Target: pentapeptide repeat protein from Nocardia tenerifensis (the sequence may be one domain of it): MDGTDLTSANLAGANLCHASLIGALLTGSNLAAADFTGADLSDADLTDAVIAGAHWGEIKYSVNTKWPSGFRPPVSR
Starting antibody Fv, heavy chain (HC) and light chain (LC), each numbered sequentially: VH: EVQLVESGGGLVQPGGSLRLSCAASGLTFSDYIMSWVRQAPGKGLEWVSVFYYDGKTKNADSVKGRFTISRDNSKNTLYLQMNSLRAEDTAVYYCARGKDQPPFDVWGQGTTVTVSS VL: DIQMTQSPSSLSASVGDRVTITCRASQSINGAVNWYQQKPGKAPKLLIYAASMLQSGVPSRFSGSGSGTDFTLTISSLQPEDFAIYYCQEVTAGGKPGTFGPGTKVDIK

Backbone model:
């Protein structure tokens, strides 16, 4: 799913475990309760995404990854 | 067990000030967003102010410039400094917790603020 | 800003009835809607988050659905302990607390 435009998409509860989301556009998307365990979010844009209840175990991300306001990502793998 | 306990409510005259406290147990504030939500007598819920774990805050327009939310991590306590109080600020004030964003999954019992001459 | 409405504003139902409460946003939202229950003299309690996700410890008779502008809370078989006011809350992008709906009062016959 690298580089995929998912702007404003409804992905609530989605299983994204180990997904490759490099450069994905997730701006304003609904990611509530989604599972990103092991996902690669390098260069992804999660600006304004809804992330309540999402799982972030063992994620990979880069200095270019953009996060919703107020979110503190865990340490990148 | 996670608990939130509000205190500091009371009777205050218009134009006065009051500081509310919310003591937390069973959780570390820096892992959560914390918010004040109020409920006027016989009315619905209104969010008032939010403190994100990265230190950013936001206030509702109705209290902007008058209320200040703050956090003391060493005491595991959230505060709401309320200045220039008005009759319409009369409400039960709840302290509430969310992970990263709403929803608010833990609420305190509330503390009552009455603004009256 | 997004305005939330709820219908009905109040209802009375018998134990065992299926109850549906509607929450409507003034414009389409990509965020989730949360549902809370508040009993007299008590703090609100989270029931449903992200429109359809059941909070831990909440009975399975509660369910949520909807997207866009229209969201519903359903109680499949009303119980005496479900007497309460039910509030929806929109969640806007950017993570700030959203607007609550005005509430729906459920009375048990």
């Amino acid at each position: 799913m690298d580089g995929t435009d998912l702007t404003s998409a409804n992905l609530a509860g989605a299983n994204l475990c180990h997904a490759s989301l490099i450069g994905a556009l997730l701006t304003g998307s609904n990611l509530a309760a989604a599972d990103f365990t092991g996902a690669d979010l390098s260069d992804a844009d999660l600006t304004d995404a809804v992330i309540a209840g999402a799982h972030w175990g063992e994620i990979k991300y880069s200095v270019n990854t953009k996060w919703p306001s107020g979110f503190r990502p865990p340490v990148s793998r | 067990e996670v608990q939130l306990v509000e205190s500091g409510g009371g009777l205050v005259q218009p134009g006065g000030s009051l500081r509310l406290s919310c003591a937390a147990s069973g959780l570390t504030f820096s892992d959560y967003i914390m918010s004040w939500v109020r409920q006027a007598p016989g009315k619905g819920l209104e969010w008032v102010s939010v403190f994100y774990y990265d230190g950013k805050t936001k206030n509702a327009d109705s209290v902007k410039g008058r209320f200040t939310i703050s956090r003391d991590n060493s005491k595991n306590t959230l505060y709401l400094q309320m200045n220039s109080l008005r009759a319409e600020d009369t409400a039960v004030y709840y302290c509430a917790r969310g992970k990263d964003q709403p929803p608010f999954d833990v609420w305190g019992q509330g503390t009552t603020v009455t603004v009256s001459s | 800003d997004i305005q939330m409405t709820q219908s009905p504003s109040s209802l009375s139902a018998s134990v065992g009835d299926r109850v549906t409460i509607t929450c409507r946003a003034s414009q389409s939202i990509n965020g989730a809607v949360n549902w809370y229950q508040q009993k007299p003299g008590k703090a609100p309690k989270l029931l449903i988050y992200a429109a359809s996700m059941l909070q831990s410890g909440v009975p399975s008779r509660f369910s949520g659905s909807g997207s866009g502008t229209d969201f519903t809370l359903t109680i499949s078989s009303l119980q005496p302990e479900d007497f309460a006011i039910y509030y929806c809350q929109e969640v806007t992008a950017g993570g700030k607390p959203g607007t609550f709906g005005p509430g729906t009062k459920v009375d048990i016959k």
Structures and binding effects alike were computed, by scoring model-generated interfaces, not measured.

The first design paired two mutations in CDR-L3, LC Ala93Tyr and LC Gly94Val. It was inferior to the starting design by the score, so the start remained the running best. There, LC Ala93 sat against target Asp48, while LC Gly94 only grazed that residue. The variant's interface was modelled too uncertainly to say what replaced these contacts. One inference is that two bulkier side chains were hard to fit where small ones had sat.

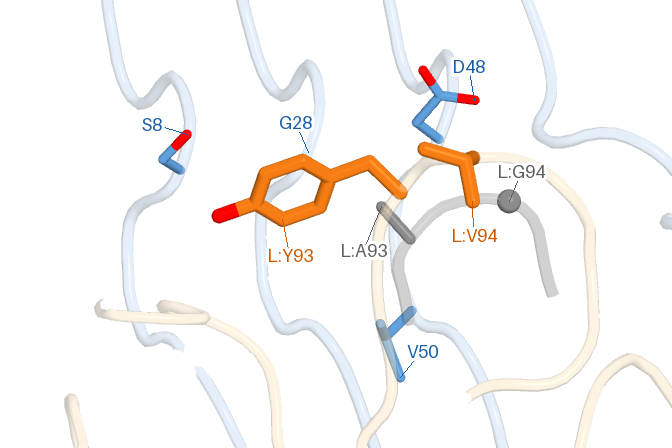
LC Ala93Tyr and LC Gly94Val, with target Ser8, Gly28, Asp48 and Val50 in blue, the old side chains in gray and the new ones in orange. Each close-up shows one of several predicted models, with close polar atoms joined by dashes; the text goes by what most predictions agree on, which may be fewer bonds.

The next design combined HC Lys56Ser in CDR-H2 with HC Gln101Tyr in CDR-H3. Computed binding went down, and the running best stayed in place. HC Lys56 had made only slight contact with target Ser69. HC Gln101 had done much more: its side chain hydrogen-bonded to the backbone of target Ala49, Ile51 and Ala52, and it also lay against Ile51. The variant's pose was unreliable, but the larger, aromatic Tyr probably could not reproduce the bonding of Gln. The pairing leaves each mutation's share open.

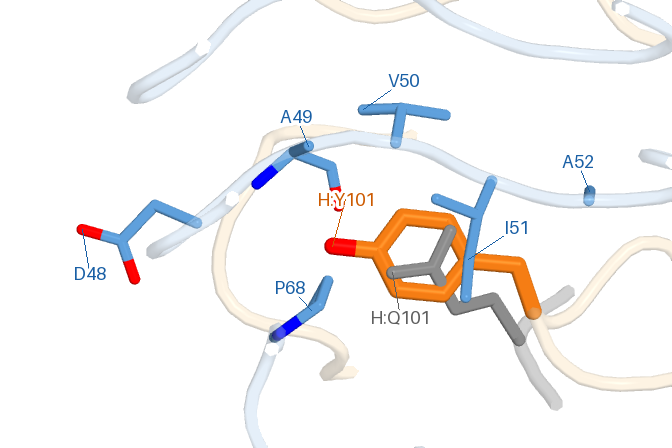
HC Gln101Tyr, laid onto the earlier design's pose, with target Asp48, Ala49, Val50, Ile51, Ala52 and Pro68.

LC Ala32Ser, in CDR-L1, was tried alone. It scored level with the running best and was not carried forward. LC Ala32 had lightly touched target Asn30 and Val50; Ser32 lightly touched target Asn30 and Ala32 instead. The swap was small in size, and the added hydroxyl found no hydrogen bond in the model, which may be why so little changed.

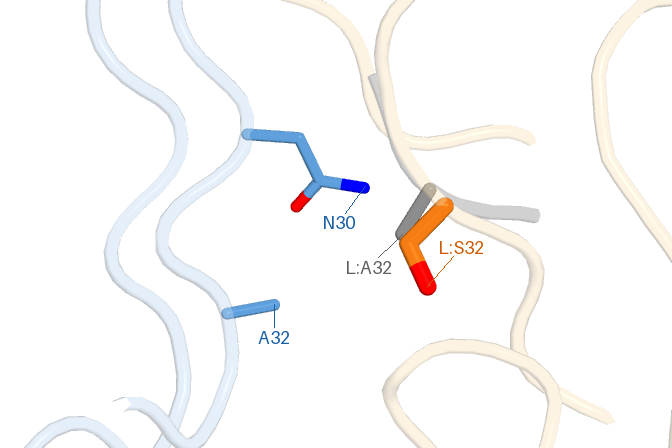
LC Ala32Ser, with target Asn30 and Ala32.

LC Gly94His returned to CDR-L3, this time as a single mutation. Its score was essentially unchanged, and the running best was kept. Both Gly94 and His94 made only marginal contact with target Asp48. The larger, polar ring therefore seems to have been tolerated without gaining a firm partner.

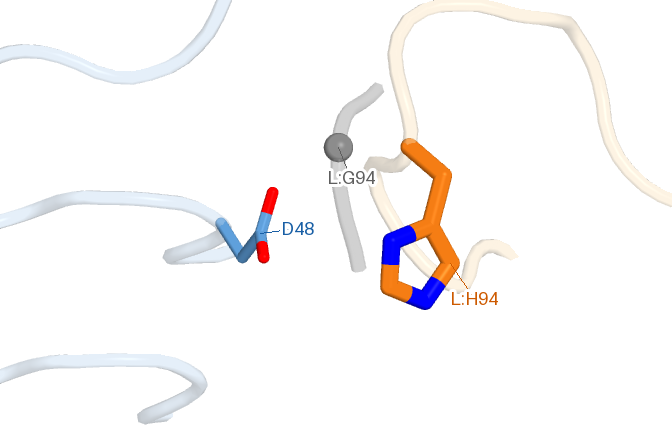
LC Gly94His, with target Asp48.

HC Pro102Tyr altered the CDR-H3 loop next to HC Gln101. This design was superior by the score and became the running best. HC Pro102 had brushed target Ala52, whereas Tyr102 brushed target Ser69. Nearby, HC Pro103 came to rest on Ala52, but HC Asp100 lost its contact with target Phe71 and LC Ala93 lost its contact with Asp48. On balance these contacts don't account for the gain; the larger aromatic surface of Tyr may have helped.

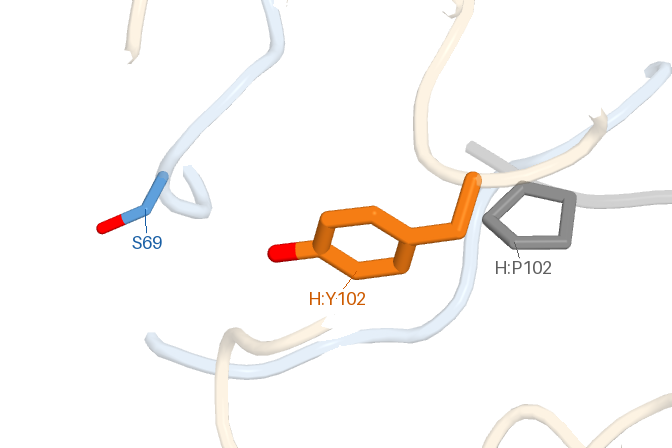
HC Pro102Tyr, with target Ser69.

LC Tyr49Leu changed a framework residue beside CDR-L2. Computed binding held steady, and Tyr49 was retained in the running best. Tyr49 had lightly touched target Gly53; Leu49 touched both Ala52 and Gly53, again lightly. With so little contact on either side, trading an aromatic side chain for an aliphatic one probably had little to disturb.

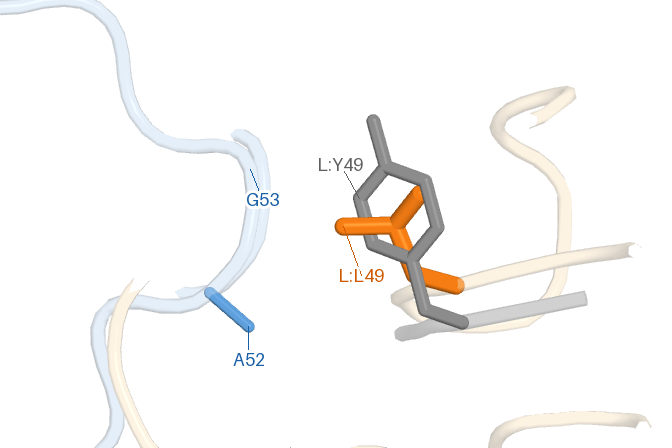
LC Tyr49Leu, with target Ala52 and Gly53.

LC Gly31Asp placed a charged side chain in CDR-L1. It was far inferior by the score, and the running best did not change. The backbone of LC Gly31 had hydrogen-bonded to target Asn30. The variant gave no dependable pose, so the fate of that bond is unknown, but the added bulk and negative charge were probably unwelcome there.

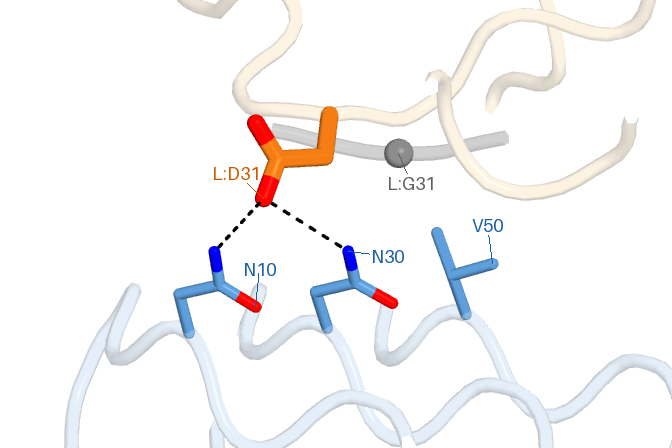
LC Gly31Asp, with target Asn10, Asn30 and Val50.

LC Gly31Tyr put a large aromatic at the same position. Computed binding went down, though less steeply than with Asp, and Gly31 was kept. Tyr31 did settle against target Asn30 and Val50, but the backbone hydrogen bond to Asn30 disappeared, as did the contact between HC Tyr53 and target Gly70. The new aromatic contact evidently did not make up for what was lost in the model.

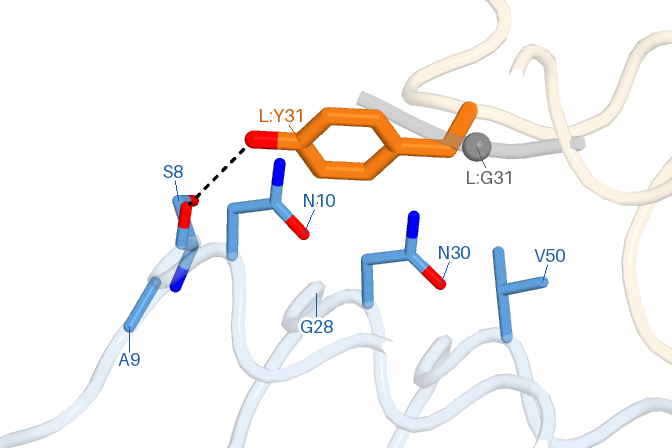
LC Gly31Tyr, with target Ser8, Ala9, Asn10, Gly28, Asn30 and Val50.

LC Gly31Ser tested a much smaller side chain there. It too was inferior by the score, and the running best stood. Ser31 only skimmed target Asn30, without the backbone hydrogen bond. LC Asn30 also lost its side-chain hydrogen bond to the backbone of target Ser8, and HC Tyr52 lost its contact with Gly70. LC Tyr49 gained contact with Ala52, and LC Ala93 with Asp48. Since even a small polar side chain cost the design, the position seems to favor having none.

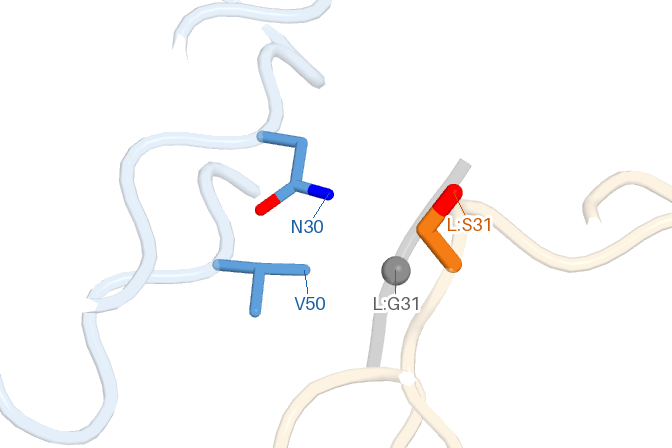
LC Gly31Ser, with target Asn30 and Val50.

The following design joined HC Tyr53Asp, in CDR-H2, to LC Gly31Asn, in CDR-L1. Computed binding fell sharply, and neither mutation was adopted. HC Tyr53 had lain across target Gly70, Phe71 and Arg72, with its side chain hydrogen-bonded to the backbone of Phe71. LC Gly31 had supplied its backbone bond to target Asn30. No trustworthy pose emerged for the variant. Asp lacks the broad aromatic surface of Tyr, a likely part of the loss, but the two mutations were not separated.

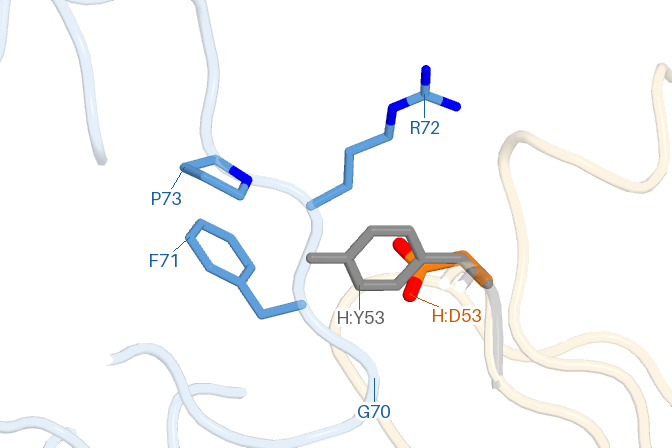
HC Tyr53Asp, laid onto the earlier design's pose, with target Gly70, Phe71, Arg72 and Pro73.

HC Gln101Lys was a single mutation in CDR-H3. It was far inferior by the score, leaving the running best as it was. In that design the HC Gln101 side chain hydrogen-bonded to the backbone of target Ala49 and Ile51 and rested on Ile51. The model could not place the variant with confidence. Lys is also long and polar, so the positive charge, or the loss of the neutral amide, may be what this spot could not accept.

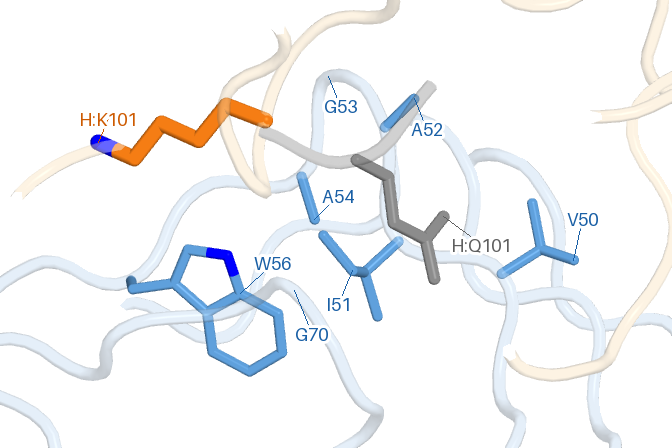
HC Gln101Lys, laid onto the earlier design's pose, with target Val50, Ile51, Ala52, Gly53, Ala54, Trp56 and Gly70.

HC Gln101Thr was combined with LC Ala93Gly, in CDR-L3. The computed result was again a steep drop, and the running best was unchanged. The same HC Gln101 contacts were at stake, along with that of LC Ala93, which now sat against target Gly28. The variant's contacts could not be read reliably. Thr is shorter than Gln and may not reach the same partners, although the Ala93 mutation could have contributed.

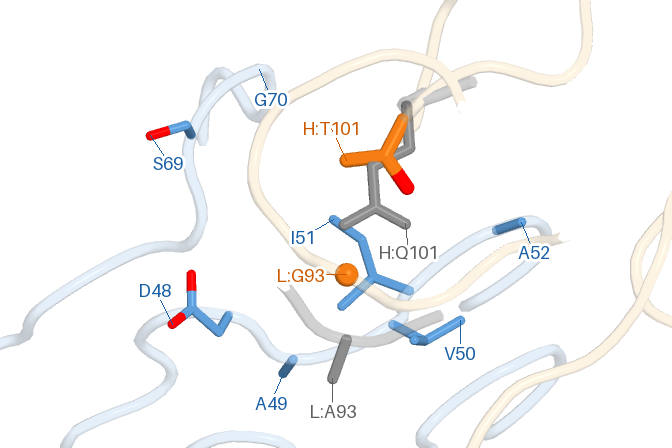
HC Gln101Thr and LC Ala93Gly, with target Asp48, Ala49, Val50, Ile51, Ala52, Ser69 and Gly70.

LC Val91Ile and LC Gly95Ser were introduced together in CDR-L3. The pair was superior by the score and became the running best. LC Val91 had only grazed target Val50, while Ile91 made fuller contact with it. LC Gly95 had touched Asp48 and Ser69 faintly; Ser95 kept only the faint touch on Asp48. HC Tyr53 lost its side-chain hydrogen bond to the backbone of Phe71. The larger aliphatic surface of Ile91 may explain some of the gain, but neither mutation was tested alone.

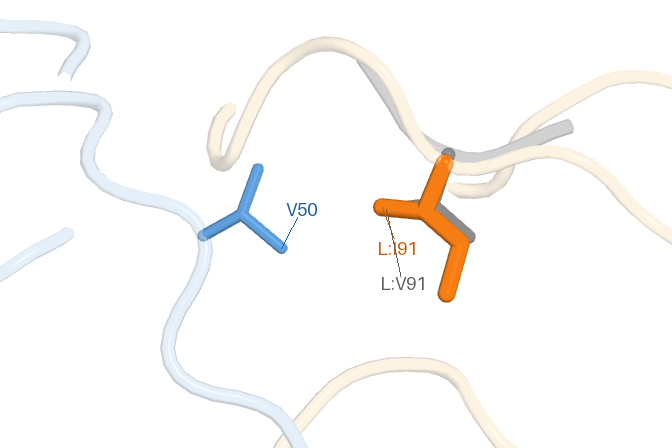
LC Val91Ile, with target Val50.

HC Pro103Leu, in CDR-H3, was paired with LC Asn30Tyr, in CDR-L1. This design was far inferior by the score and was set aside. HC Leu103 still lay against target Ala52, as Pro103 had. LC Asn30 had used its side chain to hydrogen-bond to the backbone of target Ser8; Tyr30 lost that bond, instead resting on target Asn30 and bonding to it through its own backbone. LC Gly31 lost its backbone bond to Asn30, while HC Tyr53 regained its bond to the Phe71 backbone. Losing the polar Asn side chain may have mattered, but the pairing blurs the cause.

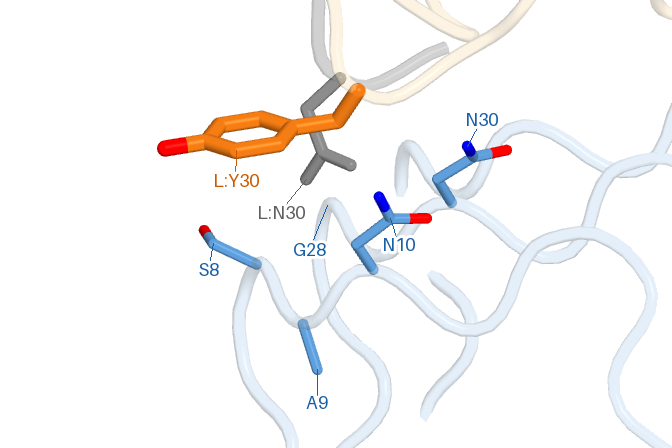
LC Asn30Tyr, with target Ser8, Ala9, Asn10, Gly28 and Asn30.

HC Tyr52Leu, in CDR-H2, was tried with LC Asn30Phe. Computed binding dropped heavily, and the running best was retained. HC Tyr52 had covered target Ser69 and Gly70, but Leu52 reached only Ser69. LC Phe30 rested on target Asn10 and Asn30 and made a backbone hydrogen bond to Asn30, yet the side-chain bond to Ser8 was gone. The LC Gly31 backbone bond and the contact of HC Asp100 with Ala52 were lost too. Both mutations removed polar groups, and either could be responsible.

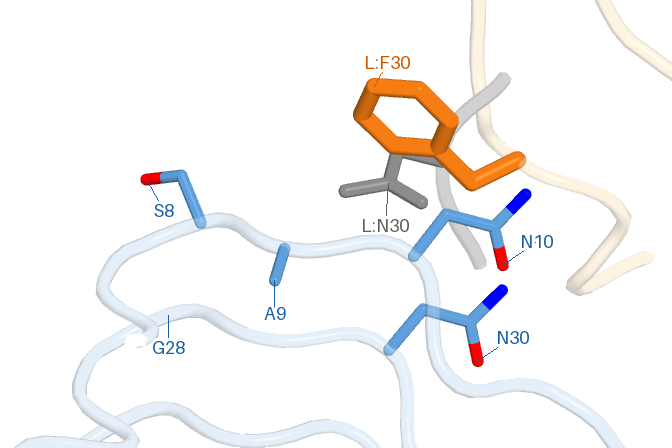
LC Asn30Phe, with target Ser8, Ala9, Asn10, Gly28 and Asn30.

LC Thr92Lys was a single mutation in CDR-L3. It matched the running best by the score and was not adopted. Thr92 had made slight contact with target Val50, and Lys92 had no lasting contact. Around it, LC Asn30 gained hydrogen bonds to target Gly28 and Asn30, and LC Ala32 settled on Val50, while LC Tyr49 lost Gly53. Lys92 probably pointed its charge where the target neither rewarded nor penalized it.

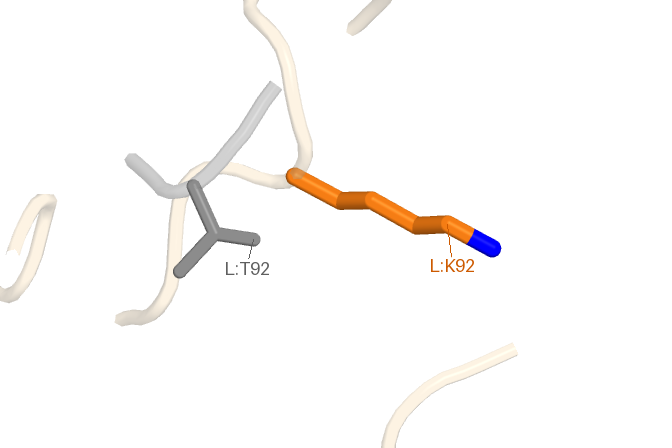
LC Thr92Lys, with no target residue close enough to be drawn.

HC Pro103Thr was then combined with LC Thr92Lys. The design was superior by the score and became the running best. HC Pro103 had rested on target Ala52, but Thr103 had no stable contact; LC Lys92 only grazed Val50. Elsewhere, the side chains of HC Gln101 and HC Tyr102 gained hydrogen bonds to the backbone of Ser69 and Ala49, respectively. HC Asp31 exchanged its salt bridge with Arg72 for a backbone hydrogen bond, HC Tyr52 lost Ser69 and HC Tyr53 lost Phe71. Because Thr92Lys alone had been neutral, the gain points to Pro103Thr or to the pair acting together; the direct contacts of residue 103 do not explain it.

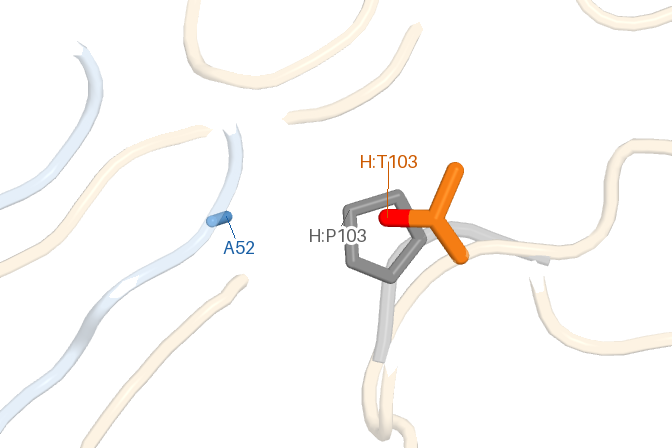
HC Pro103Thr, with target Ala52.

That last design was the overall best, and was far superior to the start by the score. It carried HC Pro102Tyr and Pro103Thr with LC Val91Ile, Thr92Lys and Gly95Ser, and its predicted interface was moderately confident.

Final design: VH: EVQLVESGGGLVQPGGSLRLSCAASGLTFSDYIMSWVRQAPGKGLEWVSVFYYDGKTKNADSVKGRFTISRDNSKNTLYLQMNSLRAEDTAVYYCARGKDQYTFDVWGQGTTVTVSS VL: DIQMTQSPSSLSASVGDRVTITCRASQSINGAVNWYQQKPGKAPKLLIYAASMLQSGVPSRFSGSGSGTDFTLTISSLQPEDFAIYYCQEIKAGSKPGTFGPGTKVDIK

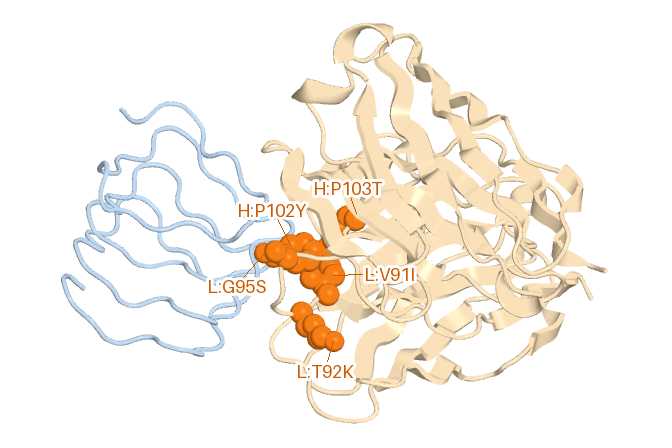
The whole final complex, target pale blue and binder pale orange, with the side chains that differ from the start as orange spheres.

For this target, the predictions favored a neutral, hydrogen-bonding Gln at HC 101: Lys alone was far inferior, and Tyr and Thr also failed, though each with a partner mutation. Beside it, they favored a large aromatic with a polar group, Tyr, at HC 102, which in the final model met Val50, Ile51 and Ala52. LC 31 was best left as Gly, since Asp, Tyr and Ser all lowered computed binding on their own.

Other lessons are less certain. Keeping the polar Asn at LC 30 and the aromatic Tyr at HC 52 and HC 53 looked prudent, but their replacements were only tested in pairs. An aliphatic Ile at LC 91, Ser at LC 95 and Thr at HC 103 belonged to improved designs without being isolated. LC 32, 49, 92 and 94 tolerated the single changes tried, so they offered freedom rather than evident gain. What the predictions advised against was charge at HC 101, any side chain tried at LC 31, and, more tentatively, bulk at LC 93 and 94 together.